The target was the bacterial mRNA interferase toxin YafQ.

Target sequence: MRTIEYSTRFKKDYKRESKGQYRKTLDADLEAVLSLLLSDTPLPTKYKDHILIGNWGNYRECHIKPDLLLIYQLPDENTLSLARLGSHSELFS

Starting antibody Fv, numbered sequentially along each chain: VH: QVQLVQSGAEVKKPGASVKVSCKAFGYTDRLIAIHWVRQAPGQGLEWVGWISMNFPSKRYAQKFQGRVTMTRDTSISTAYMELSRLRSDDTAVYYCARFKMFTESGFNSWGQGTMVTVSS VL: DIQMTQSPSSVSASVGDRVTIACQASQYIDNDVNWYQQRPGKAPQLLIYAASNLQSGVPSRFSGSGSGTDFTLTINSLQPEDFATYYCQQLLNLPATFGGGTKLEIK

Computed backbone of the complex, before any changes:
């Protein structure tokens, strides 16, 4: 079972989103996705999970909501590293 | 307000095991971790490990790998720490501390501590 | 692992004094340092989080500063209830690590 790591940047992203439009569902949605990732269970198709390229090489992205993205990394078999949380425009603009 | 209540003091012989409980009262939240920290008499604080209350993640300090097991029962909001093959230098007060992931930076809620004494 | 080196190990001071306690991390940790007060026989209590933020209910005579590797806890105008042991802690990386403690004693 993997251990979660997260950065100061992820904490700032989370704090922003916890006050935003998804505030009422964010924690439940995160719990659901993180439970799957920590058990190495493939994410259901609705999450549109995929690898990122370019400057984000070795990172993955999934859609917690259609426009609420989680950027994460599986750097080894024991780790889940959380990088970013936010809308597409927030993370890629 | 969250209160953490731990099980009572234990006296054990070397080689035995001890299981300490930590029950949360007053409030249930998501993304909660319970950290375990011990303190030998007259000594500082030493992190033992943590367990998530909401998903399958836990981690132990390397020193305790193979001797500690952390579990939880979410239906009664209780975390457990079991330490096996006890030695006299495991004599300490064992604390649980609540941590909300992603938002909190320190442990702002602690159990009262459980004294574990290991003696012949 | 990140080591937290705390100094001094003990301080003798009088009511009304100003006391400063130092904590050094073995590597850069931004501002992810917490400070705790522990009275004899009691669990630790959070005083300062994220280097400089005062926990709710903590008197304003407590303050924290620093970033990177060097951090301080300052207590202005000591009160009788402030004589306790103080610990710094990092929680940026697991394992969480604490400083060795500073025992603040009445002179």
């Amino acid at each position: 079972m993997r251990t979660i790591e997260y950065s100061t940047r992820f904490k700032k992203d989370y704090k922003r989103e916890s006050k935003g439009q998804y505030r009422k569902t964010l924690d439940a949605d995160l719990e659901a996705v993180l439970s799957l990732l920590l058990s190495d269970t493939p994410l259901p198709t609705k999450y549109k999970d995929h690898i990122l390229i370019g400057n984000w090489g070795n990172y993955r992205e999934c859609h917690i909501k259609p426009d609420l993205l989680l950027i994460y990394q599986l750097p080894d078999e024991n780790t889940l590293s959380l990088a970013r949380l936010g809308s597409h425009s927030e993370l890629f603009s | 307000q969250v209160q953490l209540v731990q099980s009572g003091a234990e006296v054990k012989k070397p080689g035995a095991s001890v299981k300490v409980s930590c029950k949360a009262f007053g409030y249930t939240d998501r993304l909660i971790a319970i950290h375990w920290v011990r303190q030998a008499p007259g000594q500082g604080l030493e992190w033992v490990g943590w367990i998530s209350m909401n998903f399958p993640s836990k981690r132990y300090a390397q020193k305790f790998q193979g001797r500690v097991t952390m579990t939880r029962d979410t239906s009664i909001s209780t975390a457990y720490m079991e330490l096996s093959r006890l030695r006299s230098d495991d004599t300490a007060v064992y604390y649980c501390a609540r941590f909300k992931m992603f938002t909190e930076s320190g442990f702002n809620s602690w159990g009262q501590g459980t004294m574990v004494t290991v003696s012949s | 692992d990140i080591q937290m080196t705390q100094s001094p190990s003990s301080v003798s001071a009088s009511v009304g004094d100003r006391v400063t306690i130092a904590c050094q991390a073995s590597q850069y940790i931004d501002n992810d340092v917490n400070w705790y007060q522990q009275r004899p026989g009691k669990a630790p209590q959070l005083l300062i989080y994220a280097a400089s933020n005062l926990q709710s209910g903590v008197p304003s005579r407590f303050s924290g500063s620093g970033s990177g590797t060097d951090f301080t806890l300052t207590i202005n105008s000591l009160q009788p209830e402030d004589f306790a042991t103080y610990y710094c802690q990092q929680l940026l990386n697991l394992p969480a690590t604490f400083g060795g403690g500073t025992k603040l004693e009445i002179k």

All structures were predicted, and the binding outcomes were computed from them rather than measured.

The first variant, heavy F55K, replaced a CDR-H2 phenylalanine that lay against target I4, L34, S35 and L38. The likely effect was much weaker predicted binding than the starting design. The variant could not be placed reliably on the target, so its contacts were unknown. A charged lysine was probably a poor match for this largely hydrophobic patch.

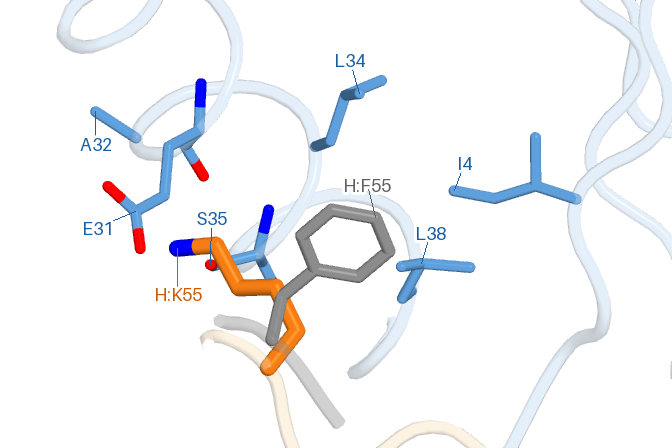
Heavy F55K laid onto the earlier pose, with the old side chain gray, the new one orange and target I4, E31, A32, L34, S35 and L38 blue. Dashes in these pictures mark polar contacts in a single prediction; the text goes by what most predictions agree on, which may be fewer bonds.

Heavy R59H changed a CDR-H2 arginine that only grazed target T3. Introducing it left predicted affinity about the same. The histidine rested against T3 and hydrogen-bonded to it, while heavy F102 reached target L30 and heavy S105 bonded to target K11. These additions brought no clear benefit, and the starting design remained the running best.

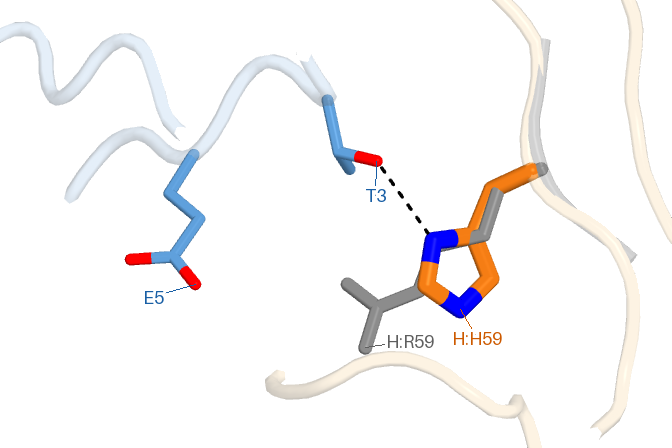
Heavy R59H beside target T3 and E5.

Heavy F55L put leucine in place of the ring covering target I4, L34, S35 and L38. Next to the running best, this variant was predicted to bind better, and the mutation was carried forward. The leucine kept L34, S35 and L38 and exchanged I4 for E31. Heavy P56 also gained target L38, and heavy S105 bonded to target K11. A smaller side chain that was still hydrophobic may have fitted this helix face more comfortably.

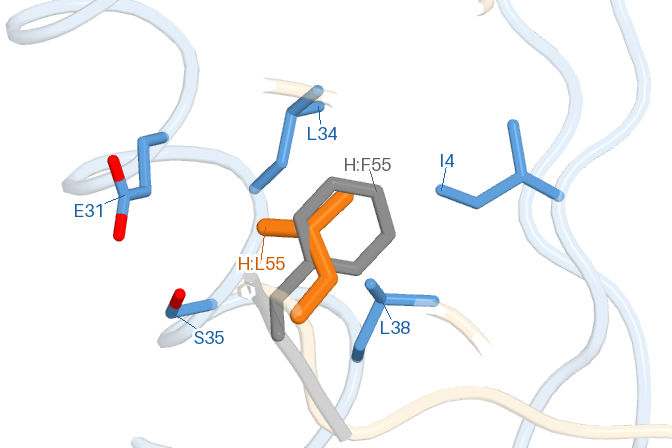
Heavy F55L with target I4, E31, L34, S35 and L38.

Heavy S57M altered a serine that hydrogen-bonded to the backbone of target R2 and touched L38. Against the running best, modelled binding was roughly equivalent. The methionine lost the hydrogen bond but lay along target T3, I4 and L38, while heavy M101 lost its contact with I4. The added packing may have offset those losses.

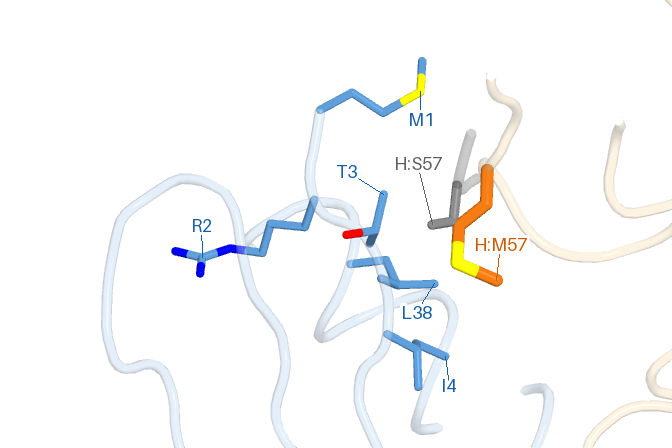
Heavy S57M with target M1, R2, T3, I4 and L38.

Light V33L changed a CDR-L1 valine that had no consistent contact with the target. The predicted binding verdict was steady. The leucine made no lasting contact either, so this conservative change was probably too far from the interface to matter.

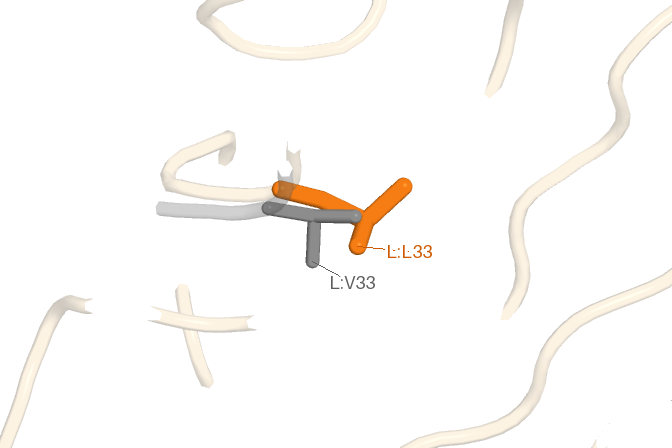
Light V33L, with no target residue close enough to draw.

Heavy P56F replaced a CDR-H2 proline that sat against target S35 and L38. The prediction flagged a loss of affinity. The phenylalanine touched target M1 instead, and neighbouring heavy S57 also lost L38. The bulky ring probably could not be accommodated against the helix.

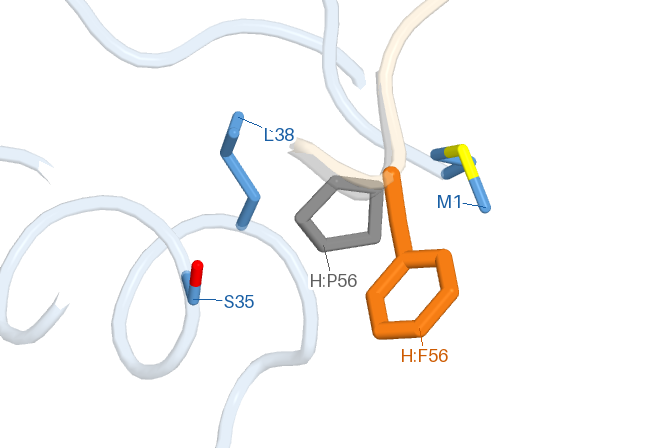
Heavy P56F with target M1, S35 and L38.

Heavy S57G removed the side chain of the serine that engaged the target R2 backbone and L38. The expected effect was weaker binding than the running best. The glycine held no stable contact, and heavy R59 came away from target T3. Unlike methionine, glycine offered nothing in exchange for the lost hydrogen bond, and it may also have loosened the loop.

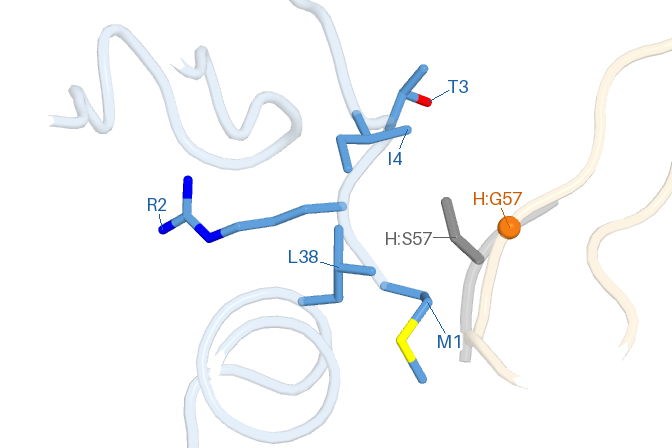
Heavy S57G with target M1, R2, T3, I4 and L38.

Heavy K100G removed a CDR-H3 lysine that formed a salt bridge with target D27 and a hydrogen bond with Y14. Introducing it left computed affinity essentially unchanged. The glycine did not engage the target, and heavy M101, T103 and S105 lost their respective contacts with target I4, Y14 and K11. New salt bridges, from heavy E104 to target K15 and from light D32 to target K11, may have compensated.

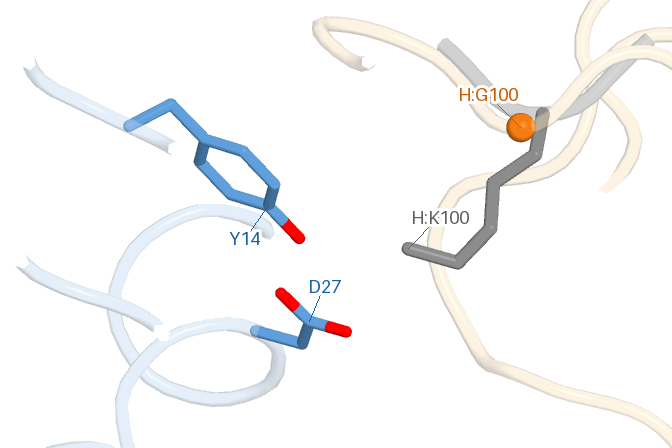
Heavy K100G with target Y14 and D27.

Heavy S105T added a methyl group to the CDR-H3 serine that hydrogen-bonded to target K11. The variant was predicted to bind about as well as the running best. The threonine only brushed K11, which suggested that the hydrogen bond had contributed little.

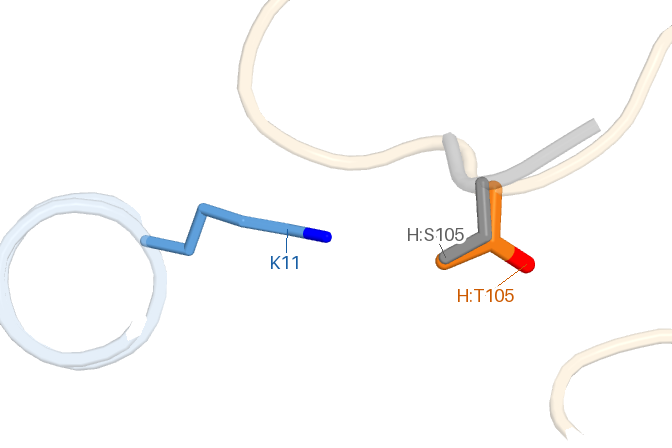
Heavy S105T beside target K11.

Heavy K100L substituted leucine for the lysine that engaged target Y14 and D27. Against the running best, predicted binding was stronger, and the mutation was kept alongside heavy F55L. The leucine had no persistent target contact, and heavy M101 and S105 let go of target I4 and K11. Heavy E104 paired with target K15, and light D32 with target K11. Glycine had produced the same salt bridges without a gain, so they could not explain the result alone. Leucine may have supported the shape of CDR-H3 better.

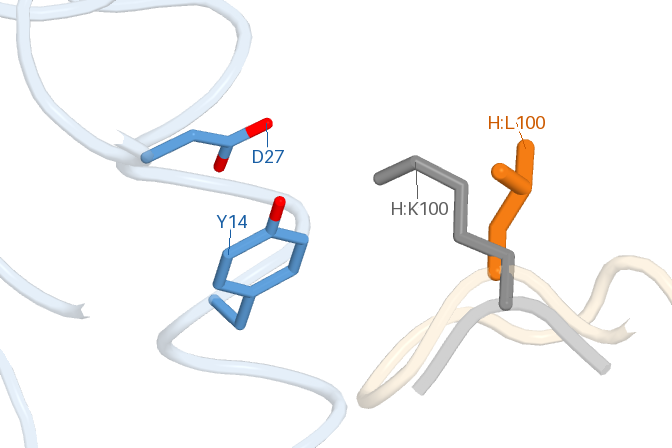
Heavy K100L with target Y14 and D27.

Light L92V shortened a CDR-L3 leucine that made only glancing contact with target T8. The computed verdict was that binding held steady. The valine had no regular contact with the target, consistent with a peripheral position that had little to lose.

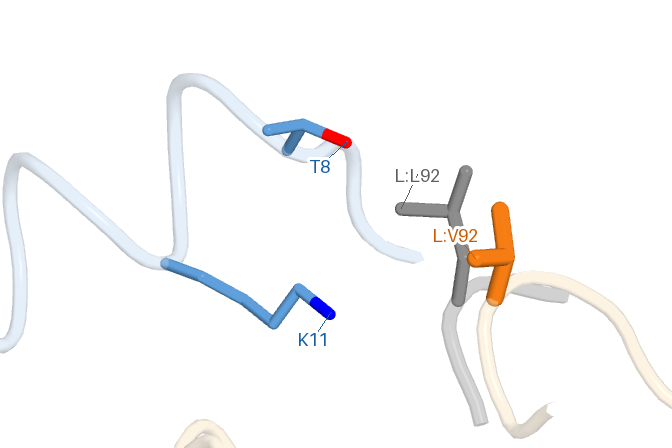
Light L92V near target T8 and K11.

Heavy F99P replaced a phenylalanine at the start of CDR-H3 that just reached target Y6. The prediction flagged a large loss of affinity. No dependable model of the complex emerged. Since the original contact was so slight, the likelier cause was structural: losing the ring or constraining the backbone with proline may have distorted the loop carrying heavy F102.

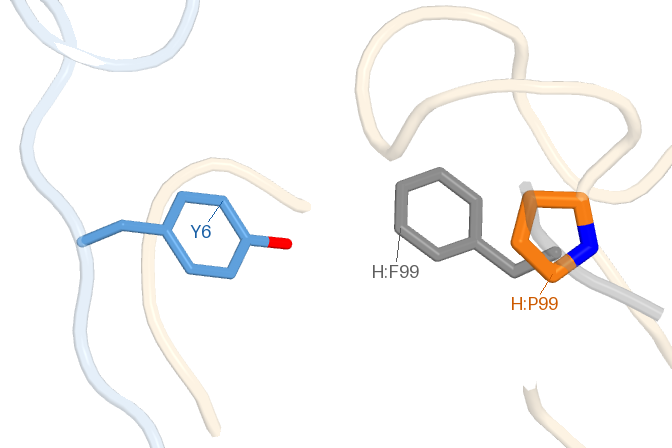
Heavy F99P laid onto the earlier pose, beside target Y6.

Light P95L changed a CDR-L3 proline with no sustained target contact. The likely effect was stronger predicted binding, and the running best became heavy F55L + heavy K100L + light P95L. The leucine also stayed off the target, but nearby light N93 now lay against target E5 and hydrogen-bonded to the Y6 backbone. Heavy F102 gained target I4 as well. Replacing the proline may have let CDR-L3 settle against this target strand.

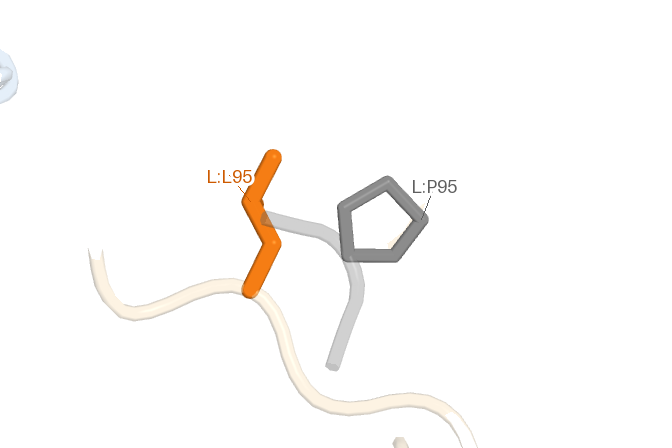
Light P95L, with no target residue close enough to draw.

Heavy F102Y added a hydroxyl to the CDR-H3 ring nestled among target I4, Y6, F10, Y14, L34 and L82. Introducing it sharply decreased predicted affinity. The tyrosine made a backbone hydrogen bond to Y6 and kept the aromatic neighbours and L82, but lost I4 and L34. This hydrophobic pocket probably had neither room nor a good partner for a buried hydroxyl.

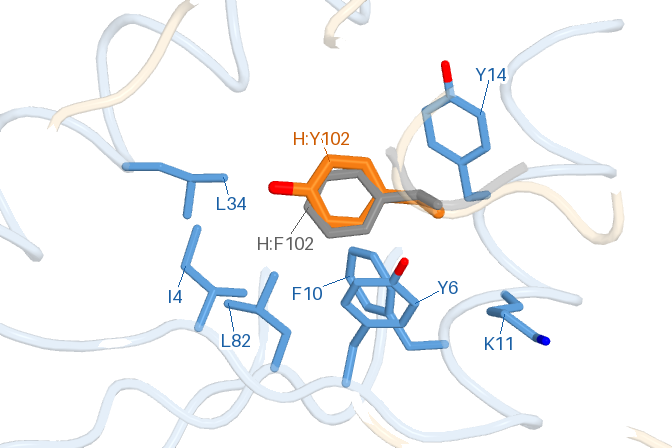
Heavy F102Y among target I4, Y6, F10, K11, Y14, L34 and L82.

Light D32Y replaced the CDR-L1 aspartate that formed a salt bridge with target K11. Next to the running best, the variant was modelled as binding about equally well. The tyrosine leaned on target T8 and K11, and the backbones of light L91 and L92 hydrogen-bonded to that lysine, while heavy F102 lost target I4. One way of engaging K11 seemed to substitute for another.

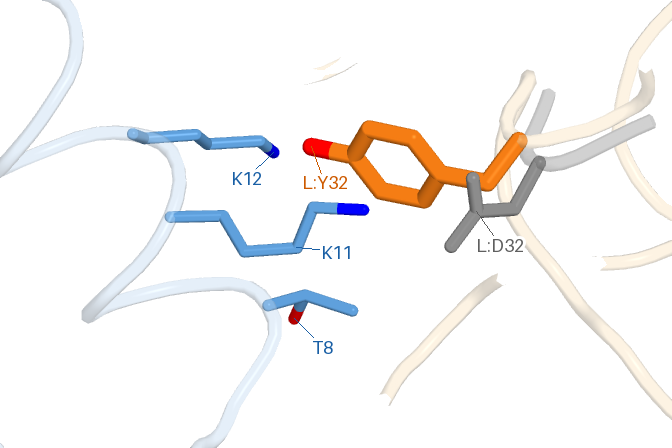
Light D32Y with target T8, K11 and K12.

Heavy R59H was tried again, now in a design whose arginine rested on target T3. Against the running best, expected binding was about equivalent. The histidine again touched and hydrogen-bonded to T3. However, the hydrogen bonds from heavy S57 to target I4 and from heavy K58 to target T3 disappeared, as did the contact of heavy F102 with target I4. The gain and losses may have cancelled.

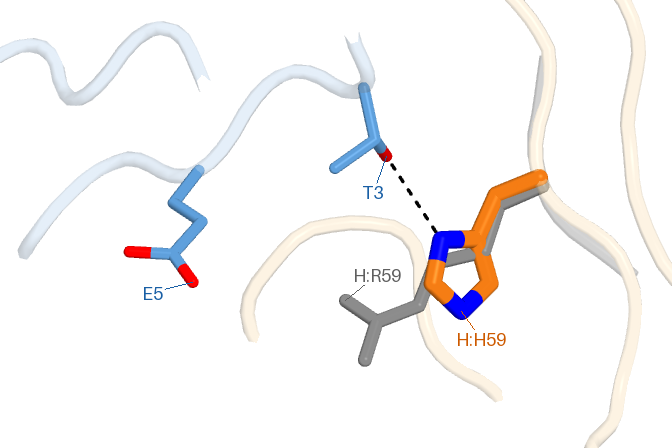
Heavy R59H with target T3 and E5.

Heavy P56A trimmed the proline that by then touched target M1, S35 and L38. The predicted binding verdict was no appreciable change. The alanine only skimmed M1, and heavy K58 and R59 lost their packing against target M1 and T3. Taken with the phenylalanine result, this suggested that staying small mattered more here than the proline's particular contacts.

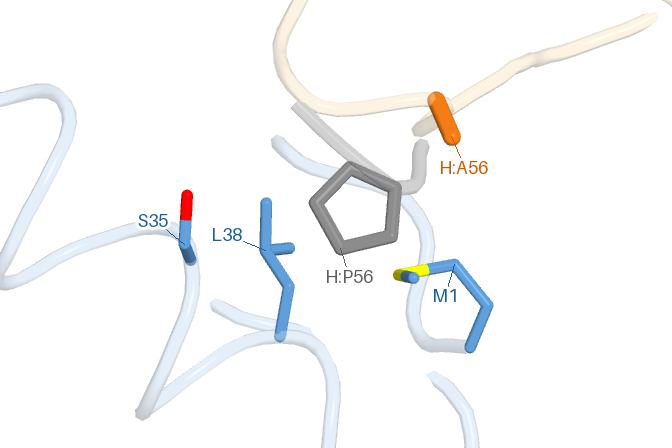
Heavy P56A with target M1, S35 and L38.

The best design overall was heavy F55L + heavy K100L + light P95L. It was predicted to bind far better than the start, and its interface was modelled with confidence.

Final sequence: VH: QVQLVQSGAEVKKPGASVKVSCKAFGYTDRLIAIHWVRQAPGQGLEWVGWISMNLPSKRYAQKFQGRVTMTRDTSISTAYMELSRLRSDDTAVYYCARFLMFTESGFNSWGQGTMVTVSS VL: DIQMTQSPSSVSASVGDRVTIACQASQYIDNDVNWYQQRPGKAPQLLIYAASNLQSGVPSRFSGSGSGTDFTLTINSLQPEDFATYYCQQLLNLLATFGGGTKLEIK

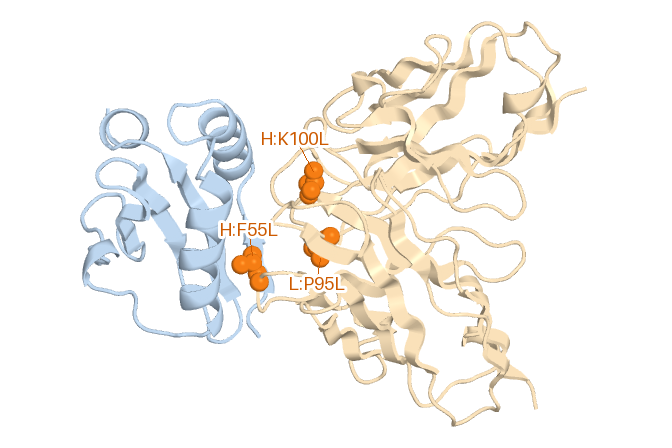
The whole final complex, with the target pale blue, the binder pale orange and the side chains that differ from the start as orange spheres.

Against YafQ, the predictions favored two hydrophobic anchors. One was phenylalanine at heavy 102, in the pocket formed by target I4, Y6, F10, Y14, L34 and L82. The other was at heavy 55, where leucine suited the helix face of target E31, L34, S35 and L38 better than phenylalanine. Beside it, they favored a compact residue at heavy 56 and a side chain at heavy 57 able to hydrogen-bond or pack along the target's N-terminal segment.

Around these anchors, the best model placed salt bridges from heavy R30, heavy E104 and light D32 to target E31, K15 and K11, respectively. Only light D32 was varied, and tyrosine served about as well. Leucines at heavy 100 and light 95 were favored without stable target contacts of their own, probably through loop shape. The changes that the predictions argued against were bulk at heavy 56, glycine at heavy 57 and, most strongly, lysine at heavy 55, proline at heavy 99 and a hydroxyl on the heavy 102 ring.